# Designing a minibinder for a CheW-like protein

The target is a CheW-like domain-containing protein from Moraxellaceae.

Target sequence: MAARGFIELLRLADYGRQRQQGGQENQNTRWSGIAFRFAGYQFVAPLGEVAEVMPVPGSTTIPSAKSWMRGLANVRGRLLPLTDLALFLDLPETEVTRLSKVMIVDQPTNYGGVIVDQVMGIHHFNKQSYFSSNAQLPDALAQYTSGYFERHGQQWHVFLFSKLIQDQAYLNASA

Starting binder: SLEEELRRLYRELKRLFANYEREEEKIPKDDKEALRRLRFRFLRSLFAVVGRINKVLEAMRAAQ

Every structure here is computed rather than measured, so read each effect on binding as a prediction.

## Round 1: R37L+R39F+V50I

Does R37L+R39F+V50I weaken the interaction between binder and target?

Result: Yes, the predicted interaction weakens, and the starting design remains the baseline.

All three positions lie on the binder's second helix. R37 has no steady contact, V50 rests on target L79 and P81, and R39 lies against target W68 and F88, hydrogen-bonding to the F88 backbone. Phenylalanine cannot make that bond, but the variant has no reliable pose, and the swaps' effects cannot be separated.

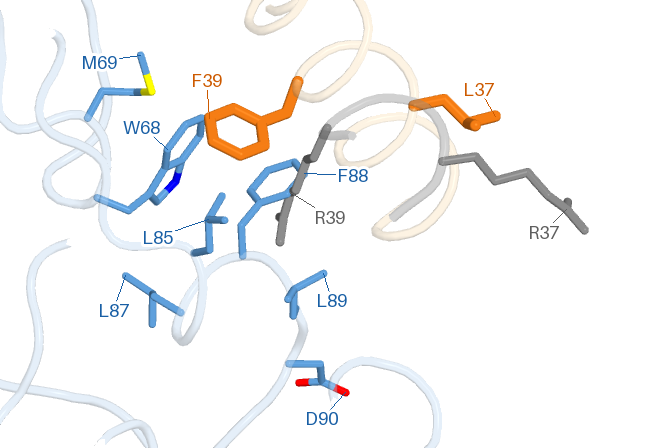
R39F and R37L near target W68, F88 and D90, with old side chains gray, new ones orange and target residues blue. Throughout, dashed lines are the polar contacts of just the one model drawn; the text follows the consensus of the predictions, so the two can differ.

## Round 2: L43A

True or false: compared with the baseline, L43A changes binding very little.

Result: False; predicted binding improves greatly, and L43A becomes part of the baseline.

In the second helix, leucine touches target T83 and F88, while alanine keeps only F88. Elsewhere, binder Y20 gains a hydrogen bond to target W68, K32 packs against target D90, and R44 trades target I165 and Q166 for N172. Binder L46 loses target P81. The smaller side chain probably lets the helix settle differently.

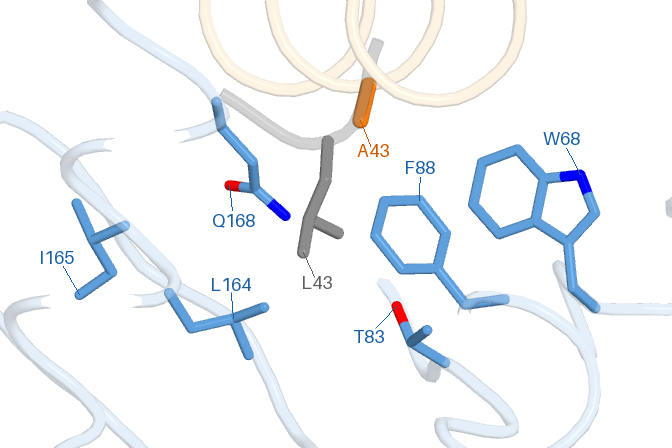
L43A beside target T83, F88 and L164.

## Round 3: F17I

Is F17I something I'd regret ordering, binding-wise?

Result: Probably; predicted binding gets worse, so F17 stays.

From the first helix, F17 now lies against target A65 and M69, whereas isoleucine meets target I62 instead. Packing also disappears between binder Y20 and target W68, and between binder I53 and target L79. The broad ring may help seat both helices in a way the branched side chain cannot.

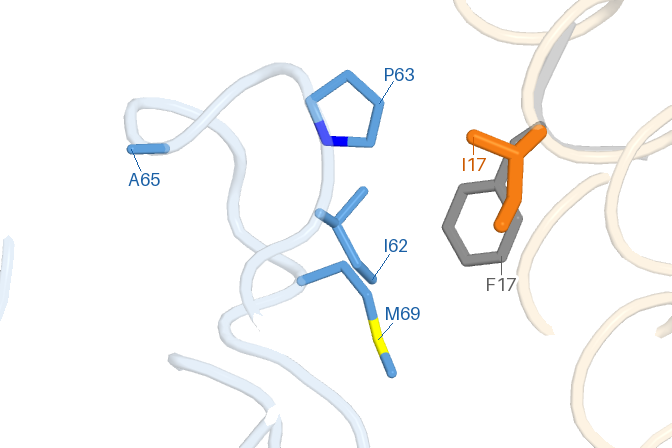
F17I with target I62, A65 and M69.

## Round 4: F40V+A43K+R44F

Is F40V+A43K+R44F a gain-of-affinity change?

Result: No, predicted affinity falls steeply, and the baseline stands.

On the second helix, F40 nestles among target F88, D167, Q168 and L171, A43 touches target F88, and R44 meets target N172. The variant cannot be placed with confidence. Shrinking the ring and putting a long, charged lysine beside the target's F88 are both plausible costs, though neither is tested alone.

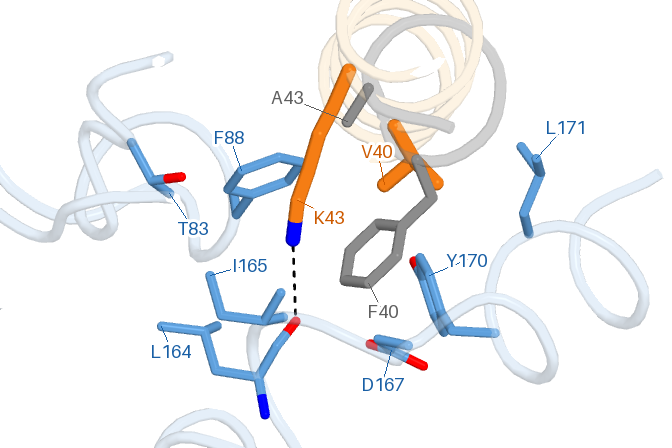
F40V and A43K near target F88, D167 and L171.

## Round 5: G51M

Is G51M likely to make the binder stickier toward the target?

Result: No, predicted binding is about the same, and we keep glycine.

G51, on the second helix, has no steady partner. Methionine reaches the target stretch from Q107 to Y111 but only grazes it, apparently burying too little of its nonpolar surface to help.

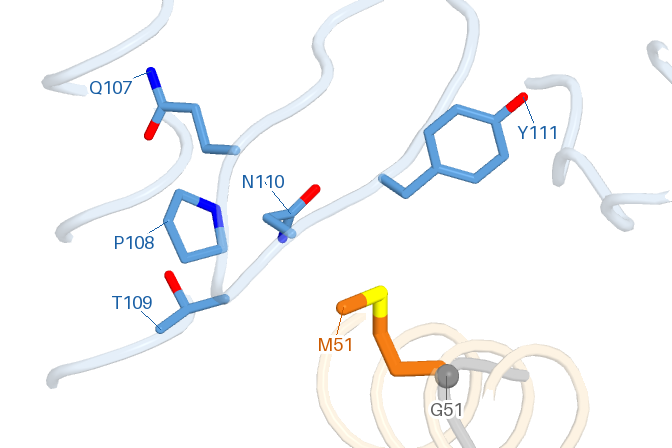
G51M alongside target Q107 to Y111.

## Round 6: E24K

Does E24K weaken the interaction?

Result: No, the predicted interaction tightens, and E24K joins the baseline.

This first-helix glutamate forms a salt bridge with target K66 in the starting design, but in the design carrying L43A it has no steady target contact. Neither does lysine, so the contacts do not explain the gain. Reversing the charge might act at longer range or within the binder.

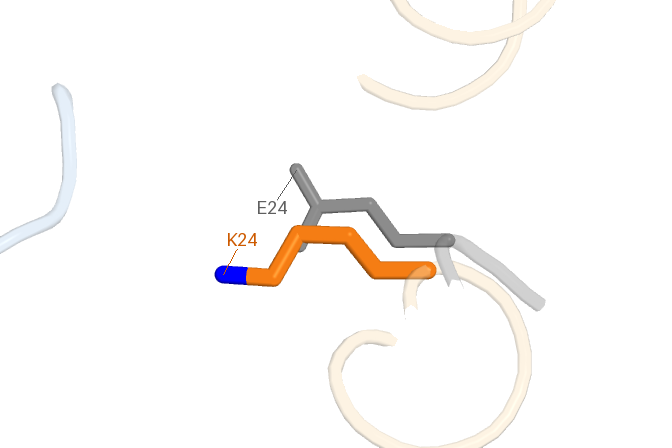
E24K, with no target residue close enough to be drawn.

## Round 7: R41S+R44G+F47S

True or false: R41S+R44G+F47S leaves binding much as it is in the baseline.

Result: False; modelled binding improves by a wide margin, and all three swaps carry forward.

Along the second helix, R41 has no steady contact, while serine brushes target L171, N172 and A175. R44 packs against target N172, while glycine only skims Q168 and N172. F47 leans on target P81 and N110, while serine hydrogen-bonds to N110 and the T109 backbone. Binder F40 also picks up target Y144.

Less bulk may allow a closer approach, with serine suiting the polar groups nearby. The credit belongs to the set.

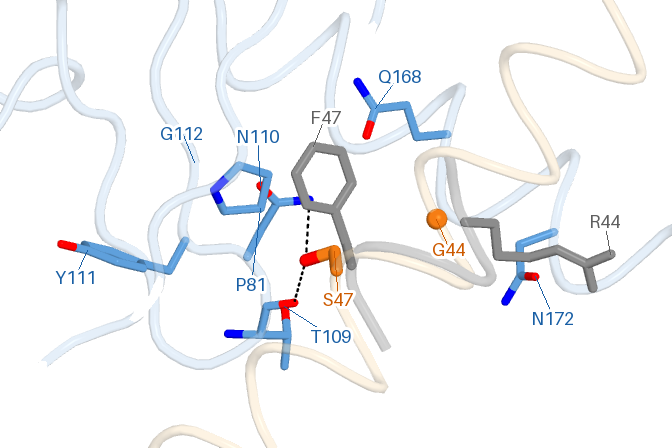
F47S and R44G with target P81, T109, N110, Q168 and N172.

## Round 8: K32R

Would I regret ordering K32R?

Result: Not really; predicted binding is about unchanged, though the baseline keeps lysine.

K32, early in the second helix, now makes only glancing contact with target D90. Arginine forms a salt bridge there, and binder R36 gains a hydrogen bond to target Q143. Such polar contacts may do little more than replace interactions with water.

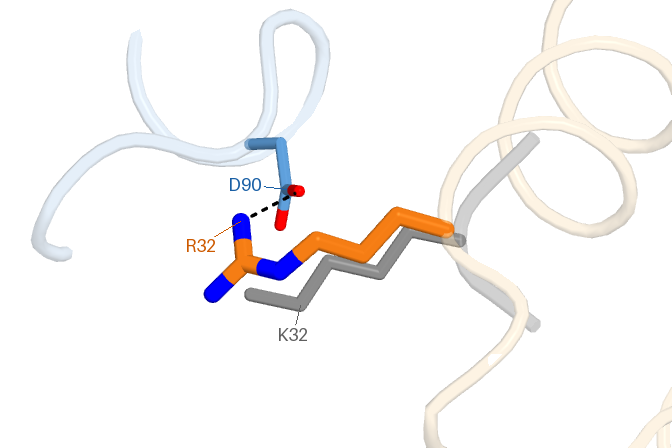
K32R and target D90.

## Round 9: L46E

Is L46E a gain-of-affinity swap?

Result: No, it sharply reduces predicted affinity, so leucine stays.

L46 sits in the middle of the second helix, against target M69. With glutamate, no dependable bound pose emerges. The likely cost is replacing a hydrophobic contact with a polar group that must shed water to fit.

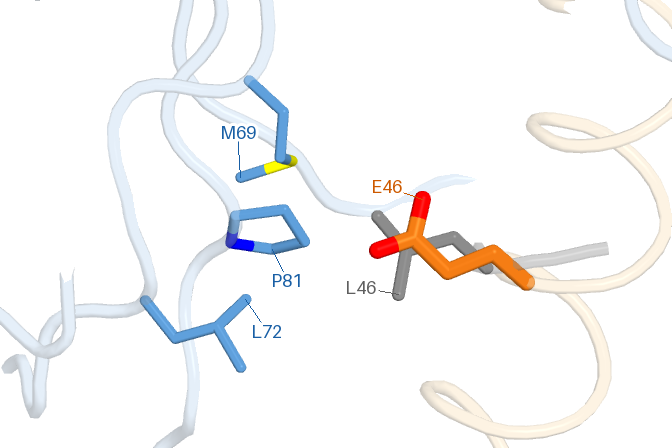
L46E, overlaid on the baseline's pose, near target M69, L72 and P81.

## Round 10: R39W+F40K+A43W

Should we expect R39W+F40K+A43W to make the binder stickier?

Result: No, it is predicted to be far less sticky, and we drop these swaps.

In this baseline, R39 adds a salt bridge with target D90 to its W68 and F88 contacts. F40 fills a largely hydrophobic site including target F88, Y144, L164 and L171, and A43 fits against target F88 and Q168. The variant's placement is uncertain. Losing the bridge, burying a charge and crowding position 43 could each contribute.

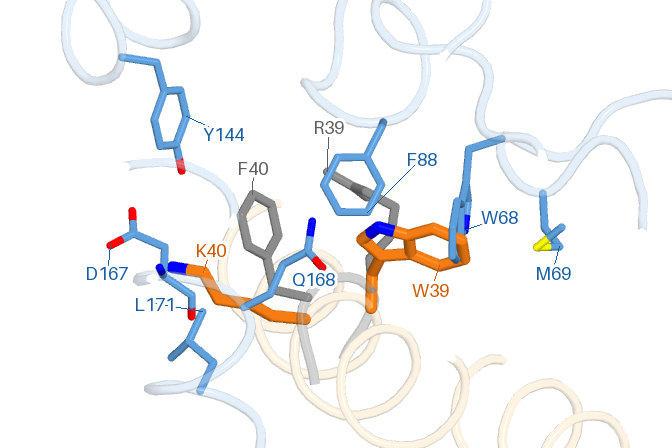
R39W and F40K, overlaid on the baseline's pose, near target W68, F88, Y144 and L171.

## Round 11: R39Q+F40M+V50A

Does R39Q+F40M+V50A loosen the binder's hold?

Result: Yes, the predicted interaction is much weaker, and the baseline is unchanged.

These swaps are chemically milder, yet again no trustworthy pose appears. Glutamine lacks the charge to pair with target D90, methionine lacks the ring that meets target F88 and Y144, and alanine offers less surface to target L79 and P81. Their individual shares are unknown.

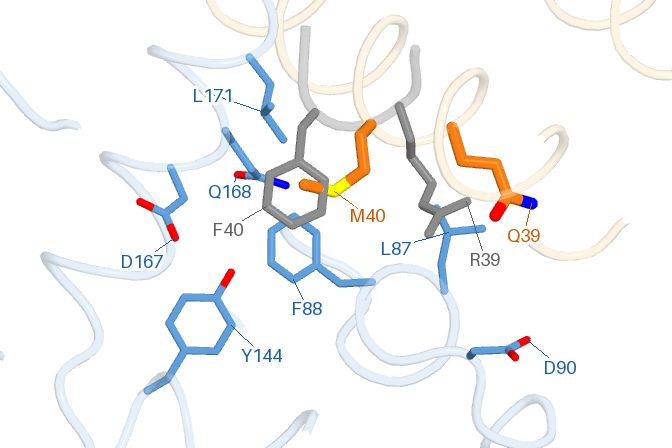
F40M and R39Q with target F88, D90, Y144 and L171.

## Round 12: F40L

True or false: F40L makes little difference to binding.

Result: False; predicted binding deteriorates, and we retain F40.

Leucine keeps target F88, D167 and L171 but loses Y144, L164 and Q168. Since both side chains are hydrophobic, this single swap suggests that the site rewards the ring's size and shape as well.

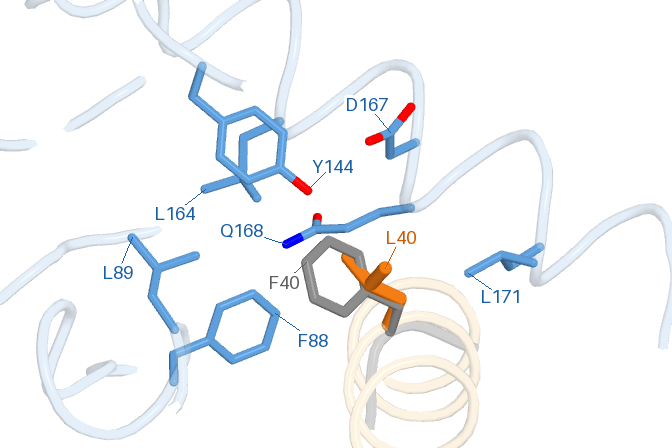
F40L among target F88, Y144, L164, Q168 and L171.

## Round 13: Y10M+K32R+L57Q

Is Y10M+K32R+L57Q an order I'd regret?

Result: Probably; modelled binding is worse, so none of it carries forward.

Y10, on the first helix, lightly touches target L79, while methionine has no steady contact. On the second helix, both L57 and glutamine graze target G77, and R32 again bridges to target D90. Binder S47 loses its hydrogen bond to target N110. K32R alone changes little, so suspicion falls on the other swaps or the combination.

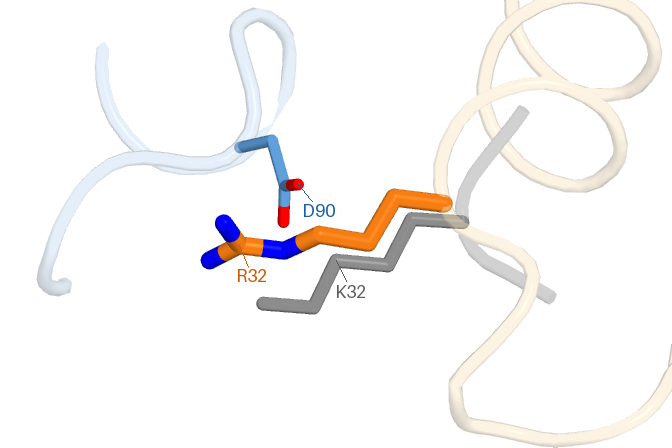
K32R next to target D90.

## Round 14: Y20F+A43K+V50A

Does Y20F+A43K+V50A bring a gain in affinity?

Result: No, predicted affinity drops a long way, and the baseline holds.

Y20 both packs against and hydrogen-bonds to target W68, and phenylalanine removes its hydroxyl. Lysine adds bulk and charge beside target F88, while alanine trims the side chain facing target L79 and P81. With no convincing pose and no swap isolated, these remain candidate causes.

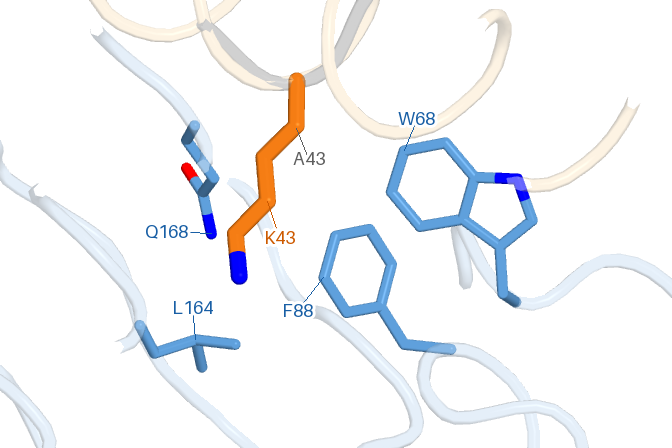
A43K, overlaid on the baseline's pose, near target W68, F88, L164 and Q168.

## Round 15: R39V

Is R39V likely to make the binder stickier?

Result: No, it is expected to be much less sticky, so R39 stays.

Arginine lays its long side chain along target W68 and F88, hydrogen-bonds to the F88 backbone and pairs with target D90. Short, nonpolar valine can make neither polar interaction, and the variant has no well-defined pose. Needing both reach and charge would also fit the earlier losses involving phenylalanine, tryptophan and glutamine here.

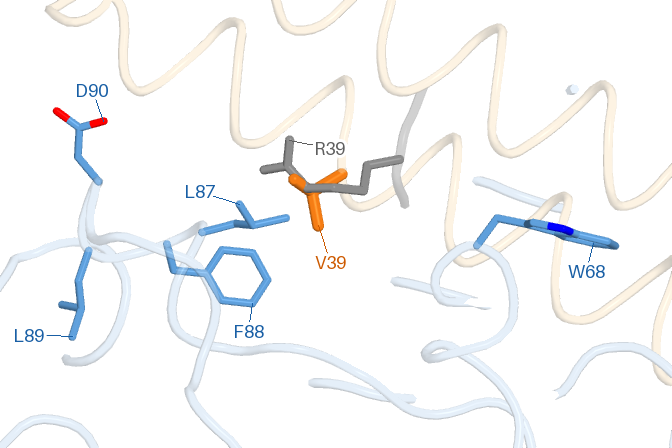
R39V with target W68, F88 and D90.

## Round 16: S45G

Does S45G weaken the interaction with the target?

Result: No, the predicted interaction is essentially unaffected, and the baseline keeps serine.

S45, on the second helix, hydrogen-bonds to target N172. Glycine bonds to the same residue through its backbone, which may be why the hydroxyl is dispensable.

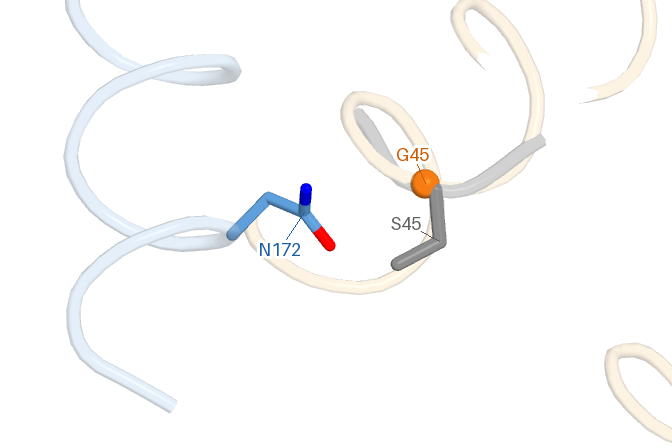
S45G beside target N172.

## Round 17: L46N

True or false: L46N hardly alters binding relative to the baseline.

Result: False; predicted binding deteriorates severely, and L46 remains.

Asparagine puts a polar amide where leucine meets target M69, and the complex can no longer be modelled confidently. Like glutamate, it is costly, but it carries no charge. That points to lost hydrophobic packing as the shared problem.

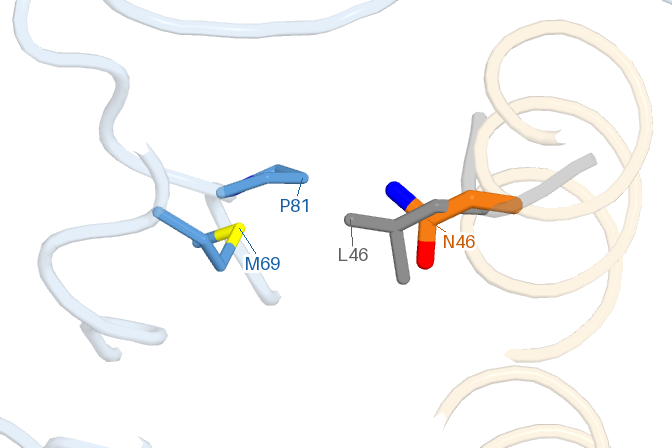
L46N, overlaid on the baseline's pose, near target M69 and P81.

## Round 18: Y10F+R15Q+D30G

Binding-wise, would I regret ordering Y10F+R15Q+D30G?

Result: Probably; predicted binding is far worse, and we set the variant aside.

Phenylalanine packs against target L79, which Y10 only brushes. Position 15 in the first helix and position 30 in the connecting loop have no steady target contact before or after. The contacts do not explain the loss, though an effect on the binder's own fold is possible.

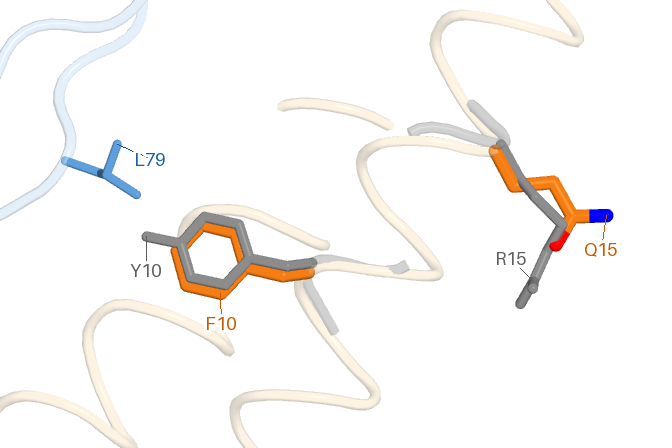
Y10F and R15Q, with target L79.

## Round 19: F42D

Is F42D a gain-of-affinity swap?

Result: No, it greatly reduces predicted affinity, so F42 stays.

From the second helix, F42 joins binder Y20 and R39 in packing against target W68. Aspartate replaces a broad nonpolar ring with a small charged group, probably a poor partner for tryptophan, and the variant has no reliable pose.

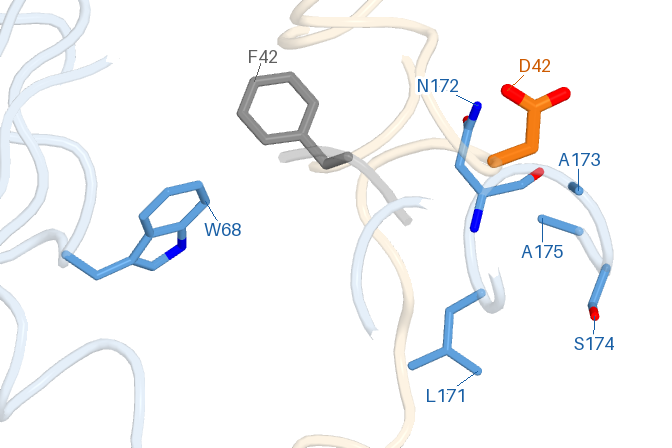
F42D, overlaid on the baseline's pose, near target W68, L171 and N172.

## What this target wants

The best design is the round 7 baseline, carrying E24K+R41S+R44G+L43A+F47S. Its modelled interface is confident, and its predicted binding is far better than the starting design's.

Final binder: SLEEELRRLYRELKRLFANYEREKEKIPKDDKEALRRLRFSFAGSLSAVVGRINKVLEAMRAAQ

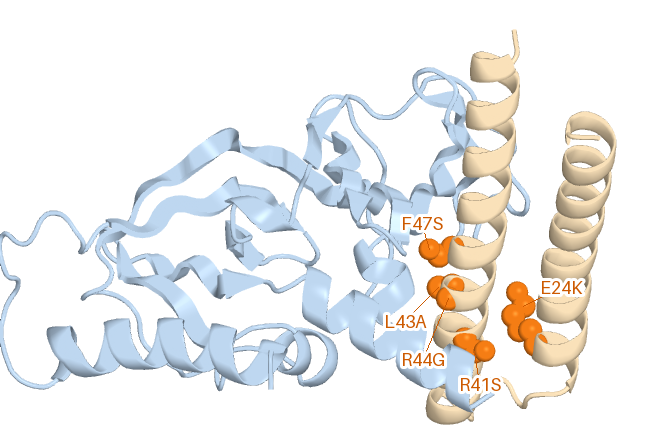
The final complex, with the target pale blue, the binder pale orange and side chains that differ from the start as orange spheres.

The predictions favor an aromatic and hydrophobic core: binder F40 among target F88, Y144, L164 and L171, F42 against target W68, and F17 and L46 against target M69. Beside these, they favor arginine at 39, combining packing, a backbone hydrogen bond and a salt bridge to target D90.

They also favor small side chains nearby. Alanine at 43 helps on its own, while S41, G44 and S47 help as a set, with S47 bonding to target T109 and N110. Lysine at 24 is preferred for reasons the contacts leave open.

Other modelled contacts are never tested singly. Binder Y20 bonds to target W68, R36 to target Y144 and D167, and N54 and R61 to the backbones of target L79 and G77, respectively. Binder V50 and I53 cover target L79.

The predictions argue against polar residues at 46, aspartate at 42, trading the rings at 17 and 40 for smaller side chains, replacing R39, and restoring bulk at 43. An extra salt bridge at 32 or a glancing contact at 51 brings no clear predicted gain.